# Mutating a minibinder against an LVIVD repeat-containing protein

The target is an LVIVD repeat-containing protein from Bacteroidota.

Target sequence: MVDGQYAYVTLRTGTMCANGQNLLEVIDISSIENPYLVKSYPMFNPHGLGVDGNLLFICDGAAGLKIYDKTDPMAIITNQIAHYPDFDTYDVIPLNGVLMLVGPGGIYQYDYSDPSNIVQISHIPIIEE

Starting binder: QRSEEFRRVAGIVWRPNDVPLSDEEIAELQEFIRRRAEEDGIPLREAKRELLRFLVDNGEPFAIAA

A model of the two together, with the target as the first chain:
């Protein structure tokens, strides 16, 4: 996920590039010909991520949904806005005030106008088999 | 044809406010996702993800009504 001069990438164990680690990586892409790693943060089992302004949303597997303030890319983990440990989702899209989450139980919509207290709007049950 | 159906479904999902989806809208979304999985021969997980990719890729999921 690209946002300004930074790209945000999750690495998960079992992927070719993960080298056995679960990480959030922040990459400086201000020079497209010379990208470089700025910071790595340990994660539990990160899947999809989304961005909206200074907000960073990460579906972290069994650890749930984590929301960060990414204003300072060197301090992301210390600026956690919220953690929803019971969320079982693997994709997240913040879309104009509505957070779309996808997981084994279906698609969920949340109001994230207050990211420290997101409120469910809808659940569309589409159970994976 | 598929592009128009995706746009219609995206319009149901992407609203300018936080009004809950109706039972009819939920059923329409469920049917759409299941039909995509069946027609494309893909798991429901992937069909759900295709809808979300469409929303991301198109930026504005609503067609402007004339």
């Amino acid at each position: 996920m690209v946002d300004g001069q930074y790209a945000y990438v999750t690495l998960r164990t079992g992927t070719m590039c993960a080298n056995g680690q679960n990480l959030l990586e922040v990459i400086d892409i201000s020079s497209i010909e010379n990208p470089y790693l700025v910071k790595s943060y340990p994660m539990f089992n990160p899947h999809g991520l989304g961005v909206d302004g200074n907000l960073l949303f990460i579906c972290d597997g069994a650890a749930g949904l984590k929301i960060y303030d990414k204003t300072d890319p060197m301090a992301i983990i210390t600026n956690q806005i919220a953690h929803y440990p019971d969320f079982d989702t693997y994709d997240v899209i913040p879309l104009n005030g509505v957070l779309m989450l996808v997981g084994p139980g279906g698609i969920y919509q949340y109001d994230y106008s207050d990211p420290s207290n997101i409120v469910q709007i809808s659940h569309i049950p589409i159970i994976e088999e | 044809q598929r592009s128009e159906e995706f746009r219609r479904v995206a319009g149901i999902v992407w609203r300018p406010n936080d009004v809950p989806l109706s039972d009819e809208e939920i059923a329409e979304l469920q049917e759409f996702i299941r039909r995509r999985a069946e027609e494309d021969g893909i798991p429901l997980r992937e069909a759900k993800r295709e809808l979300l990719r469409f929303l991301v890729d198109n930026g504005e999921p609503f067609a402007i009504a004339a």

All structures and outcomes here come from computational prediction, and none has been measured.

## Trial 1: W14→V/K48→H

W14→V/K48→H scores below the starting design, our first incumbent. The binder's W14 originally rests against target L95. Its K48, on helix 3, lies along target V102, G106, I107 and I126, hydrogen-bonds to the G103 and I126 backbones, and forms a salt bridge with E128. The variant cannot be placed reliably, so its contacts are unknown. A shorter, mostly neutral histidine would probably struggle to do lysine's job, but valine may also contribute.

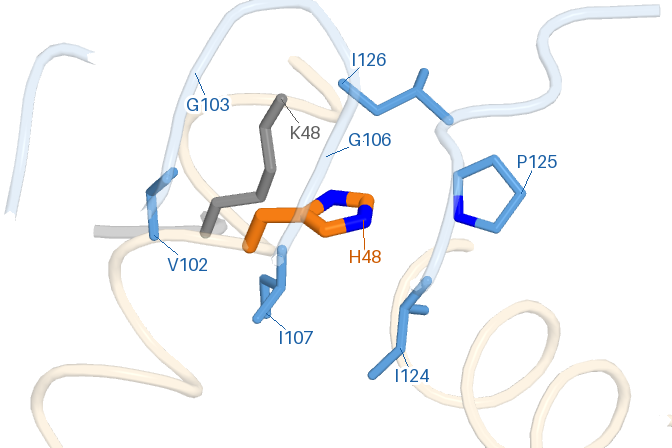
K48→H near target V102, G103, I107 and I126, with the old side chain gray, the new one orange and target residues blue. The close-ups each come from a single predicted structure, whose polar contacts are dashed; the text counts only contacts that most of the models share.

## Trial 2: K48→R/R49→A

Predicted affinity falls with K48→R/R49→A, and again the binding geometry is uncertain. Arginine keeps the charge at binder position 48, though its broad tip may not fit where lysine's does. Alanine cannot reproduce R49's contact with target Y90 or its salt bridge to D91. Either change could be responsible.

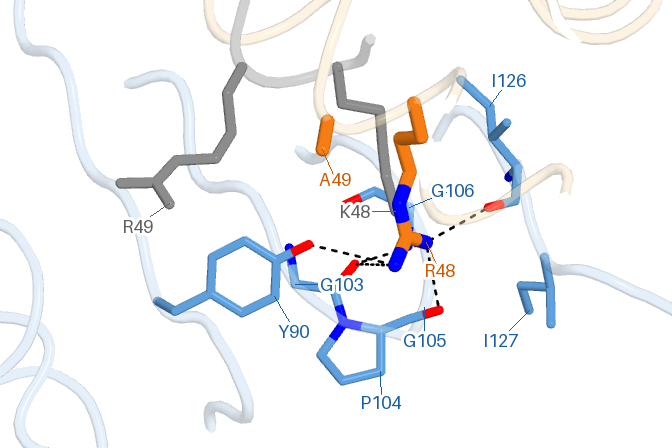
K48→R/R49→A beside target Y90, G103, G106 and I126.

## Trial 3: L29→V

L29→V is predicted to improve binding and becomes the incumbent. Both side chains touch target I124 from helix 2, and the only new contact is elsewhere, between binder D18 and target D111. The smaller valine may let the helix settle more comfortably, but the contacts don't establish why it helps.

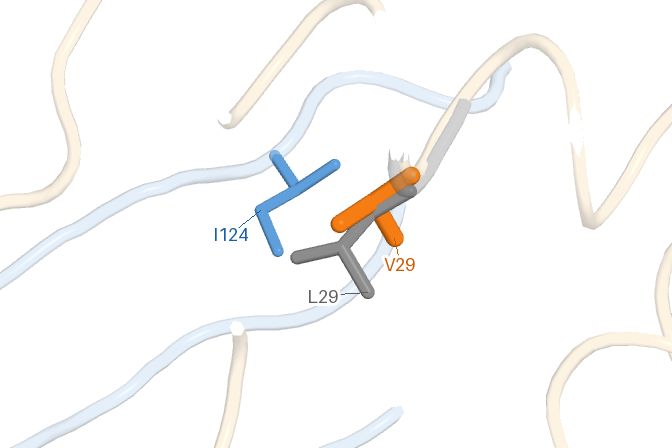
L29→V next to target I124.

## Trial 4: I64→L

I64→L scores level with the incumbent and is not kept. Neither residue engages the target consistently from this loop near the binder's C-terminus, so swapping isomers plausibly matters little.

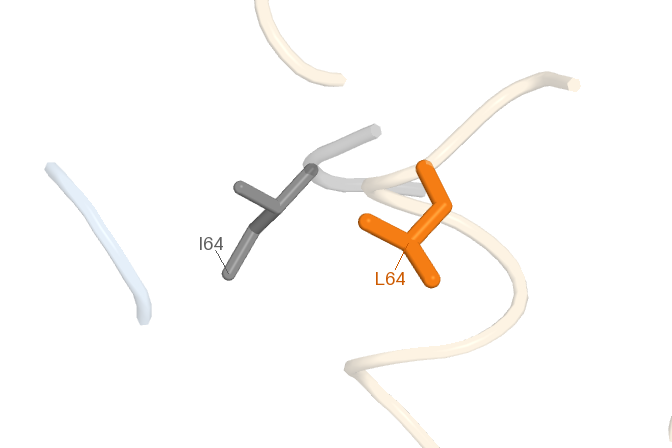
I64→L, with the old binder laid onto the new pose and no target residue close enough to draw.

## Trial 5: W14→Y/L52→A

The predicted effect of W14→Y/L52→A is negative. Tyrosine loses tryptophan's contact with target L95. In the incumbent, binder L52 covers target I93, V102 and I107, whereas alanine only grazes I93, M100 and V102. The binder shifts, and its V13 trades target M100 and a backbone hydrogen bond to Q109 for contact with I124. Losing hydrophobic bulk at both positions probably loosens the fit.

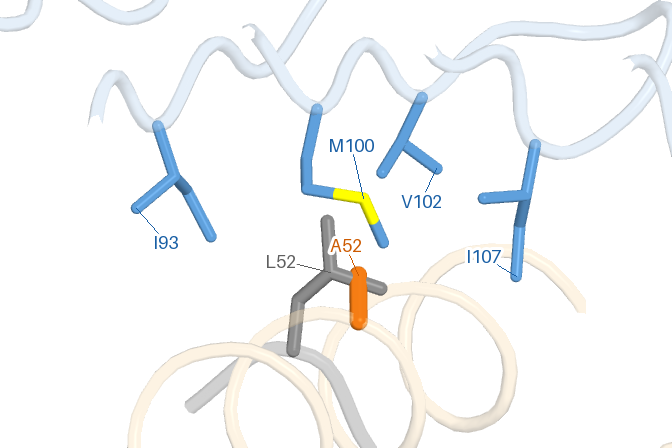
L52→A facing target I93, M100, V102 and I107.

## Trial 6: K48→H/L52→A

With K48→H/L52→A, predicted affinity falls sharply, and no dependable placement emerges. These binder positions are a helical turn apart, and both normally touch target V102 and I107. Shortening them together likely undermines helix 3's hold on that patch.

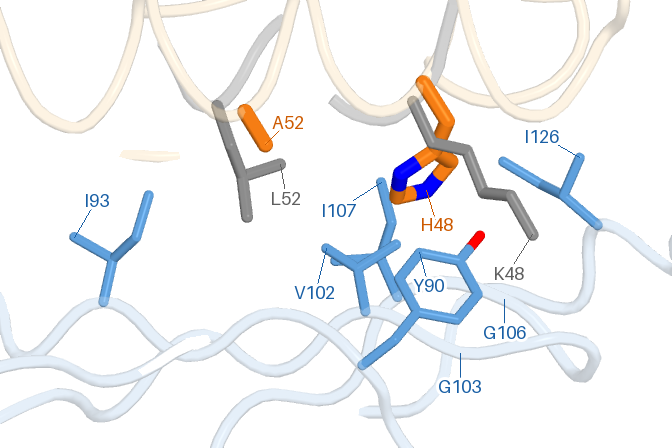
K48→H/L52→A laid onto the earlier design's pose, near target I93, V102, I107 and I126.

## Trial 7: I33→M/L55→F

I33→M/L55→F scores far below the incumbent. Methionine keeps the binder's contact with target I126, while position 55 moves from target L95 to M100, which binder W14 now also touches. The aromatic ring might crowd this area, or methionine might support helix 2 less well. These modest contact changes don't explain so large a drop.

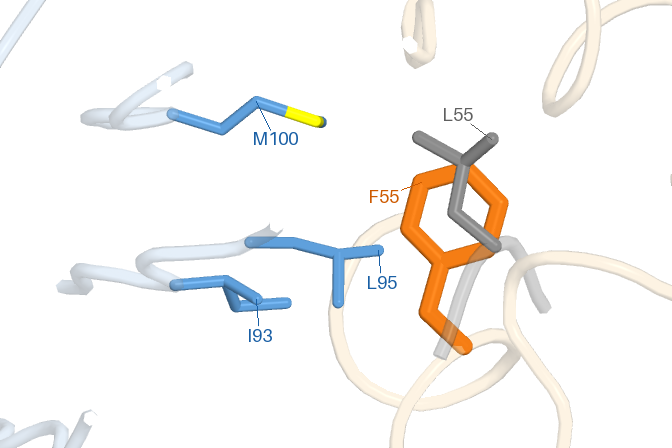
L55→F near target I93, L95 and M100.

## Trial 8: R49→K

R49→K leaves predicted affinity essentially unchanged, so arginine stays. The binder's lysine still lies against target Y90 and D91 but makes no salt bridge. That particular bridge therefore seems dispensable, at least while a long, positive side chain remains.

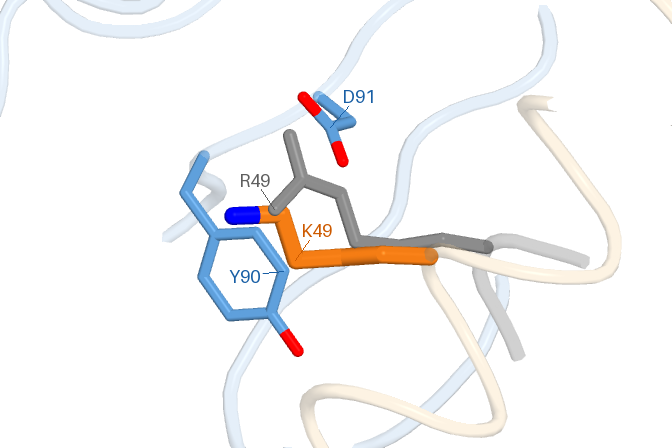
R49→K beside target Y90 and D91.

## Trial 9: L21→Y/Q30→M

L21→Y/Q30→M is expected to reduce affinity. In the binder's loop, tyrosine retains leucine's contacts with target S122 and I124, including the backbone hydrogen bond to S122, and also reaches Q109. Methionine touches target P125 but cannot donate glutamine's hydrogen bond to its backbone. Binder V13 also loses its backbone bond to target Q109. The added surface apparently fails to repay the lost hydrogen bonds.

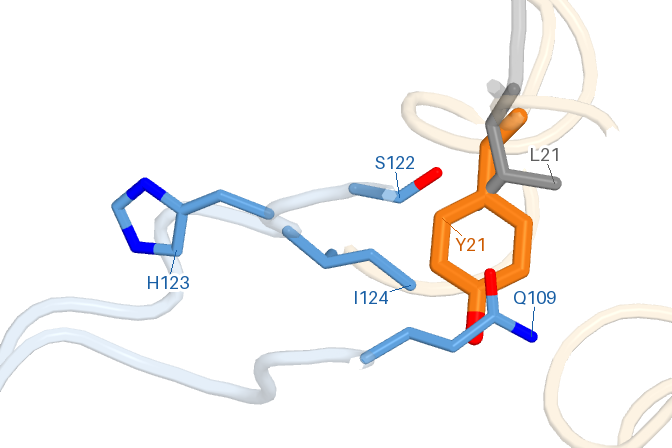
L21→Y alongside target Q109, S122, H123 and I124.

## Trial 10: L55→P

The predicted effect of L55→P is neutral, and the incumbent stands. Proline gives up the contact with target L95, and binder R45 and K48 no longer nestle against target E128. Binder W14 gains target I93 and M100, which may compensate. Proline usually disrupts helices, so I would read this only as a sign that L55's contact is expendable.

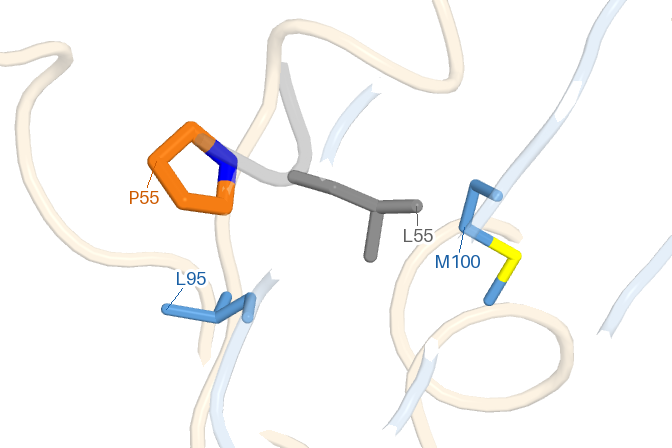
L55→P near target L95 and M100.

## Trial 11: K48→M/L52→I

K48→M/L52→I is predicted to impair binding. Methionine preserves lysine's contacts with target V102, G106, I107 and I126, but loses both backbone hydrogen bonds and the E128 salt bridge. The binder's I52 touches only target I93 here. This suggests that position 48 needs a charged tip as well as a greasy stem, though the two mutations' effects cannot be separated.

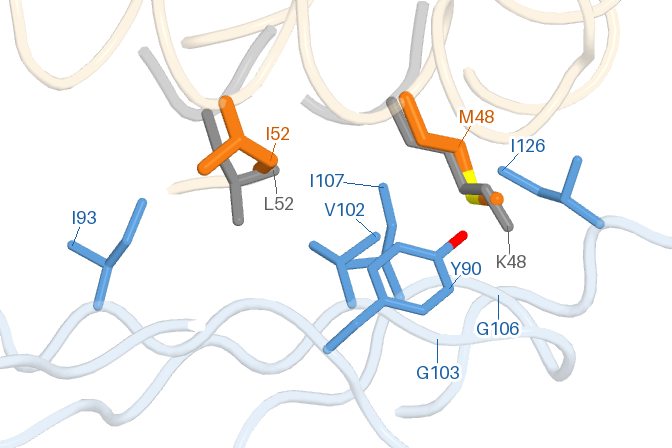
K48→M/L52→I among target I93, V102, G103, I107 and I126.

## Trial 12: D18→R/R34→Y

Predicted affinity rises with D18→R/R34→Y, and both mutations enter the incumbent. The binder's D18 had placed a negative charge beside target D111. Arginine turns that likely repulsion into a salt bridge, keeps the I121 contact, reaches G97 and V98, and hydrogen-bonds to the N96 and G97 backbones. On helix 2, R34 only brushed target P125, whereas tyrosine rests against I126. The charge reversal is an appealing explanation, but the new hydrophobic contact may share the credit.

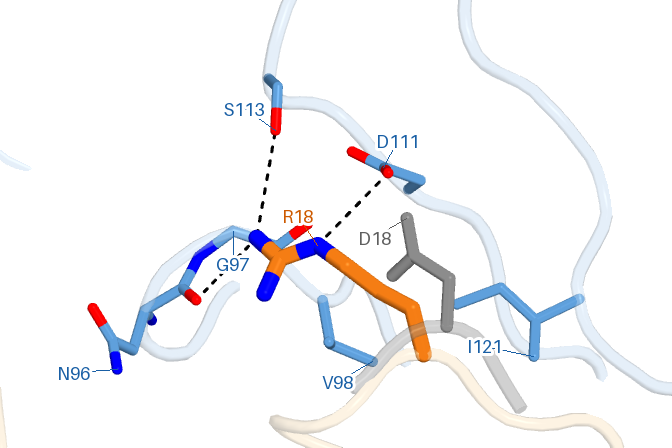
D18→R near target N96, G97, V98, D111 and I121.

## Trial 13: R18→Y/V29→M

R18→Y/V29→M scores below the new incumbent. The binder's Y18 still covers target G97, V98, D111 and I121, but without arginine's salt bridge or hydrogen bonds. M29 still meets target I124, while restoring bulk where shrinking leucine had helped. The result fits a preference for positive charge at 18, compactness at 29, or both.

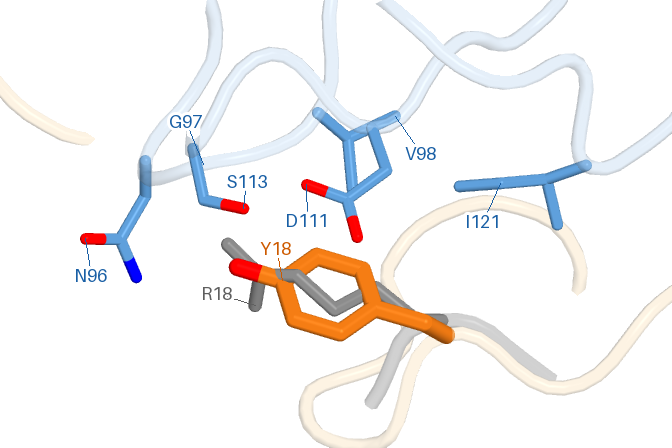
R18→Y near target G97, V98, D111 and I121.

## Trial 14: N17→S

N17→S makes no appreciable difference to predicted binding and is dropped. Asparagine has no lasting target contact from this binder loop, and serine only skims target V98 and I121. Binder W14 and R18 lose hydrogen bonds to the target's L95 and N96 backbones, while W14 gains target I93 and binder P20 gains I121. The loop seems able to trade such contacts at little cost.

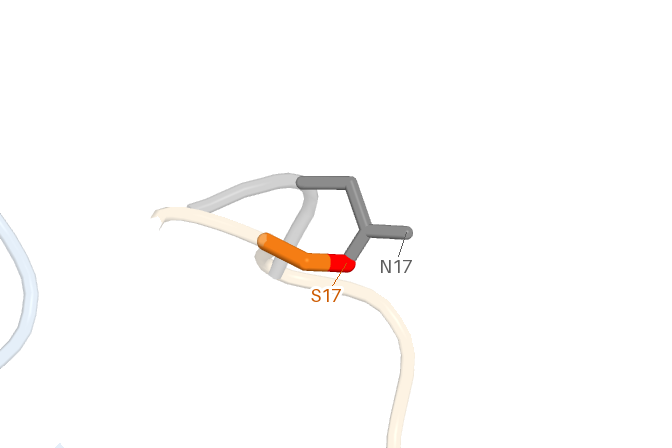
N17→S, with no target residue close enough to draw.

## Trial 15: R15→H/I33→Q

For R15→H/I33→Q, the predicted effect is negative. Histidine loses the binder's faint contacts with target V98 and Q109, and neighbouring R18 loses its hydrogen bond to the target's G97 backbone. Glutamine still touches target I126, but a polar amide is probably a poorer partner for that hydrocarbon side chain than isoleucine. Either site could account for the decline.

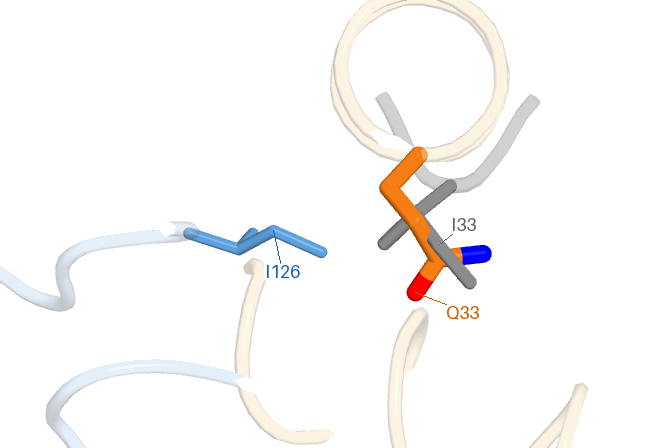
I33→Q against target I126.

## Trial 16: I64→V

I64→V scores about the same as the incumbent and is not adopted. As with leucine, this binder position stays out of regular contact with the target, so removing a carbon has little to disturb.

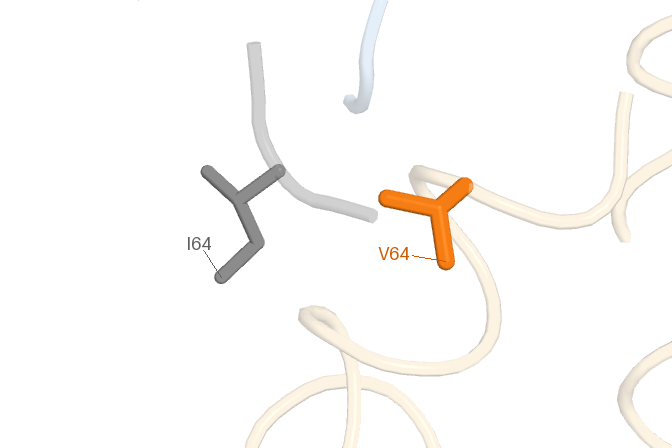
I64→V, with the old binder laid onto the new pose and no target residue within drawing range.

## Trial 17: K48→F/R49→M

K48→F/R49→M is expected to reduce affinity. Phenylalanine keeps only target I107 and I126 and offers none of lysine's polar interactions. Methionine touches target D91 and V102, losing Y90 and the salt bridge. Binder R45 switches its own salt bridge from target E128 to D91, and binder Y34 leaves target I126. Removing two positive charges probably suits this acid-flanked patch poorly.

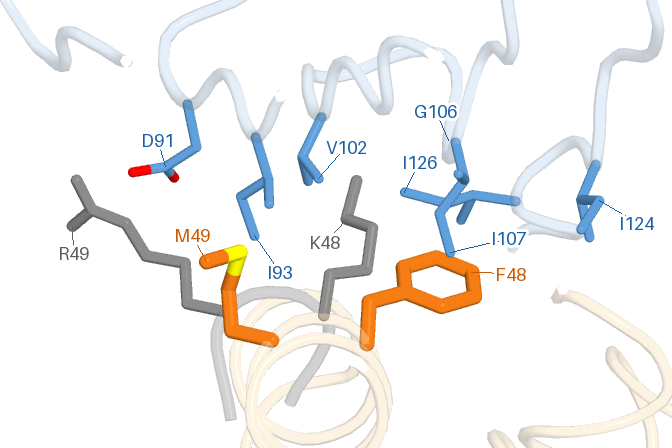
K48→F/R49→M near target D91, V102, I107 and I126.

## Trial 18: V13→L/L52→I

V13→L/L52→I is predicted to improve binding, making it the incumbent. On helix 1, leucine keeps valine's contact with target M100 and its backbone hydrogen bond to Q109. Isoleucine touches target I93, V102 and I107, the last of which L52 no longer reached in the previous incumbent. Binder W14 and R18 lose their hydrogen bonds to the target's L95 and N96 backbones, so a snugger hydrophobic fit is the likelier source of the gain. L52→I also appeared in the unfavorable pairing with K48→M, and neither of the present mutations is tested alone.

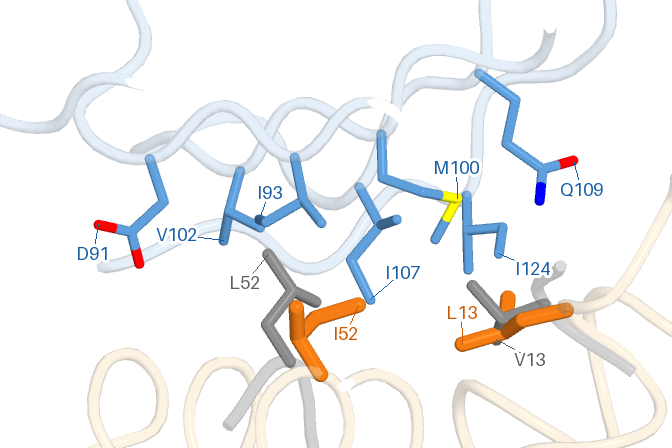
V13→L/L52→I near target I93, M100, V102, I107 and Q109.

## Trial 19: E4→A

With E4→A, predicted affinity holds steady, and glutamate is retained. This position lies early in the binder's helix 1, where neither side chain maintains contact with the target.

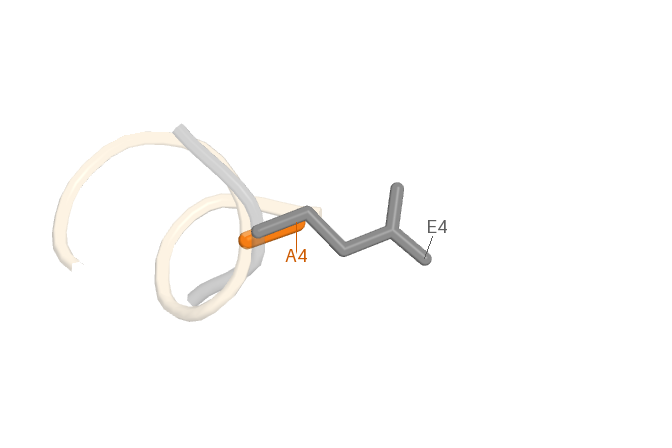
E4→A, with no target residue near enough to show.

## The resulting design and what the target wants

The best design overall comes from trial 18 and carries V13→L/D18→R/L29→V/R34→Y/L52→I. It scores far above the start, and its interface is predicted with confidence.

Final binder: QRSEEFRRVAGILWRPNRVPLSDEEIAEVQEFIYRRAEEDGIPLREAKRELIRFLVDNGEPFAIAA

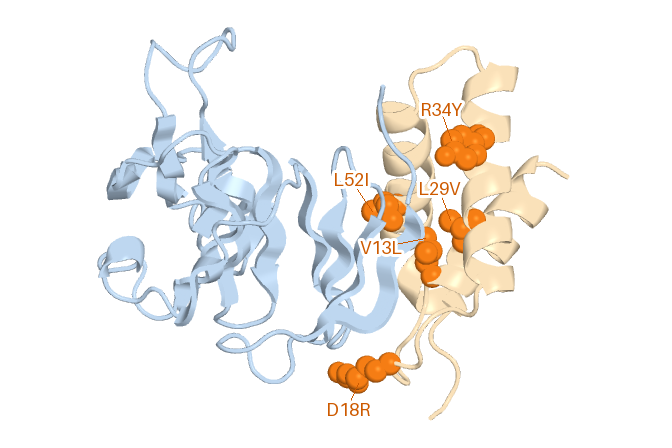
The whole final complex, with the target pale blue, the binder pale orange and side chains that differ from the start as orange spheres.

The predictions favor hydrophobic coverage of the target's strands. Binder L13 meets target M100, W14 meets L95, and I52 spans I93, V102 and I107, with V56 also on I93. Binder L21, I26 and V29 gather around target I124, while I33, Y34 and L44 surround I126. Position 29 does best with compact valine, the only improvement isolated by a single mutation.

They also favor positive side chains near the target's acids: R18 at D111, K48 at E128, and arginine or lysine at 49 by D91. K48 looks especially worth keeping, since it combines hydrophobic contact, charge pairing and hydrogen bonds to the target backbone. Every variant replacing it scores lower, although each carries a second mutation. Preserve the hydrogen bonds from the binder's 13 and 21 backbones to target Q109 and S122, and from its Q30 side chain to the P125 backbone.

On the evidence of paired mutations, avoid an acid at binder position 18, alanine at 52, replacements for W14 or I33, and aromatic bulk at 21 or 55. The substitutions tried at 4, 17 and 64 make little predicted difference.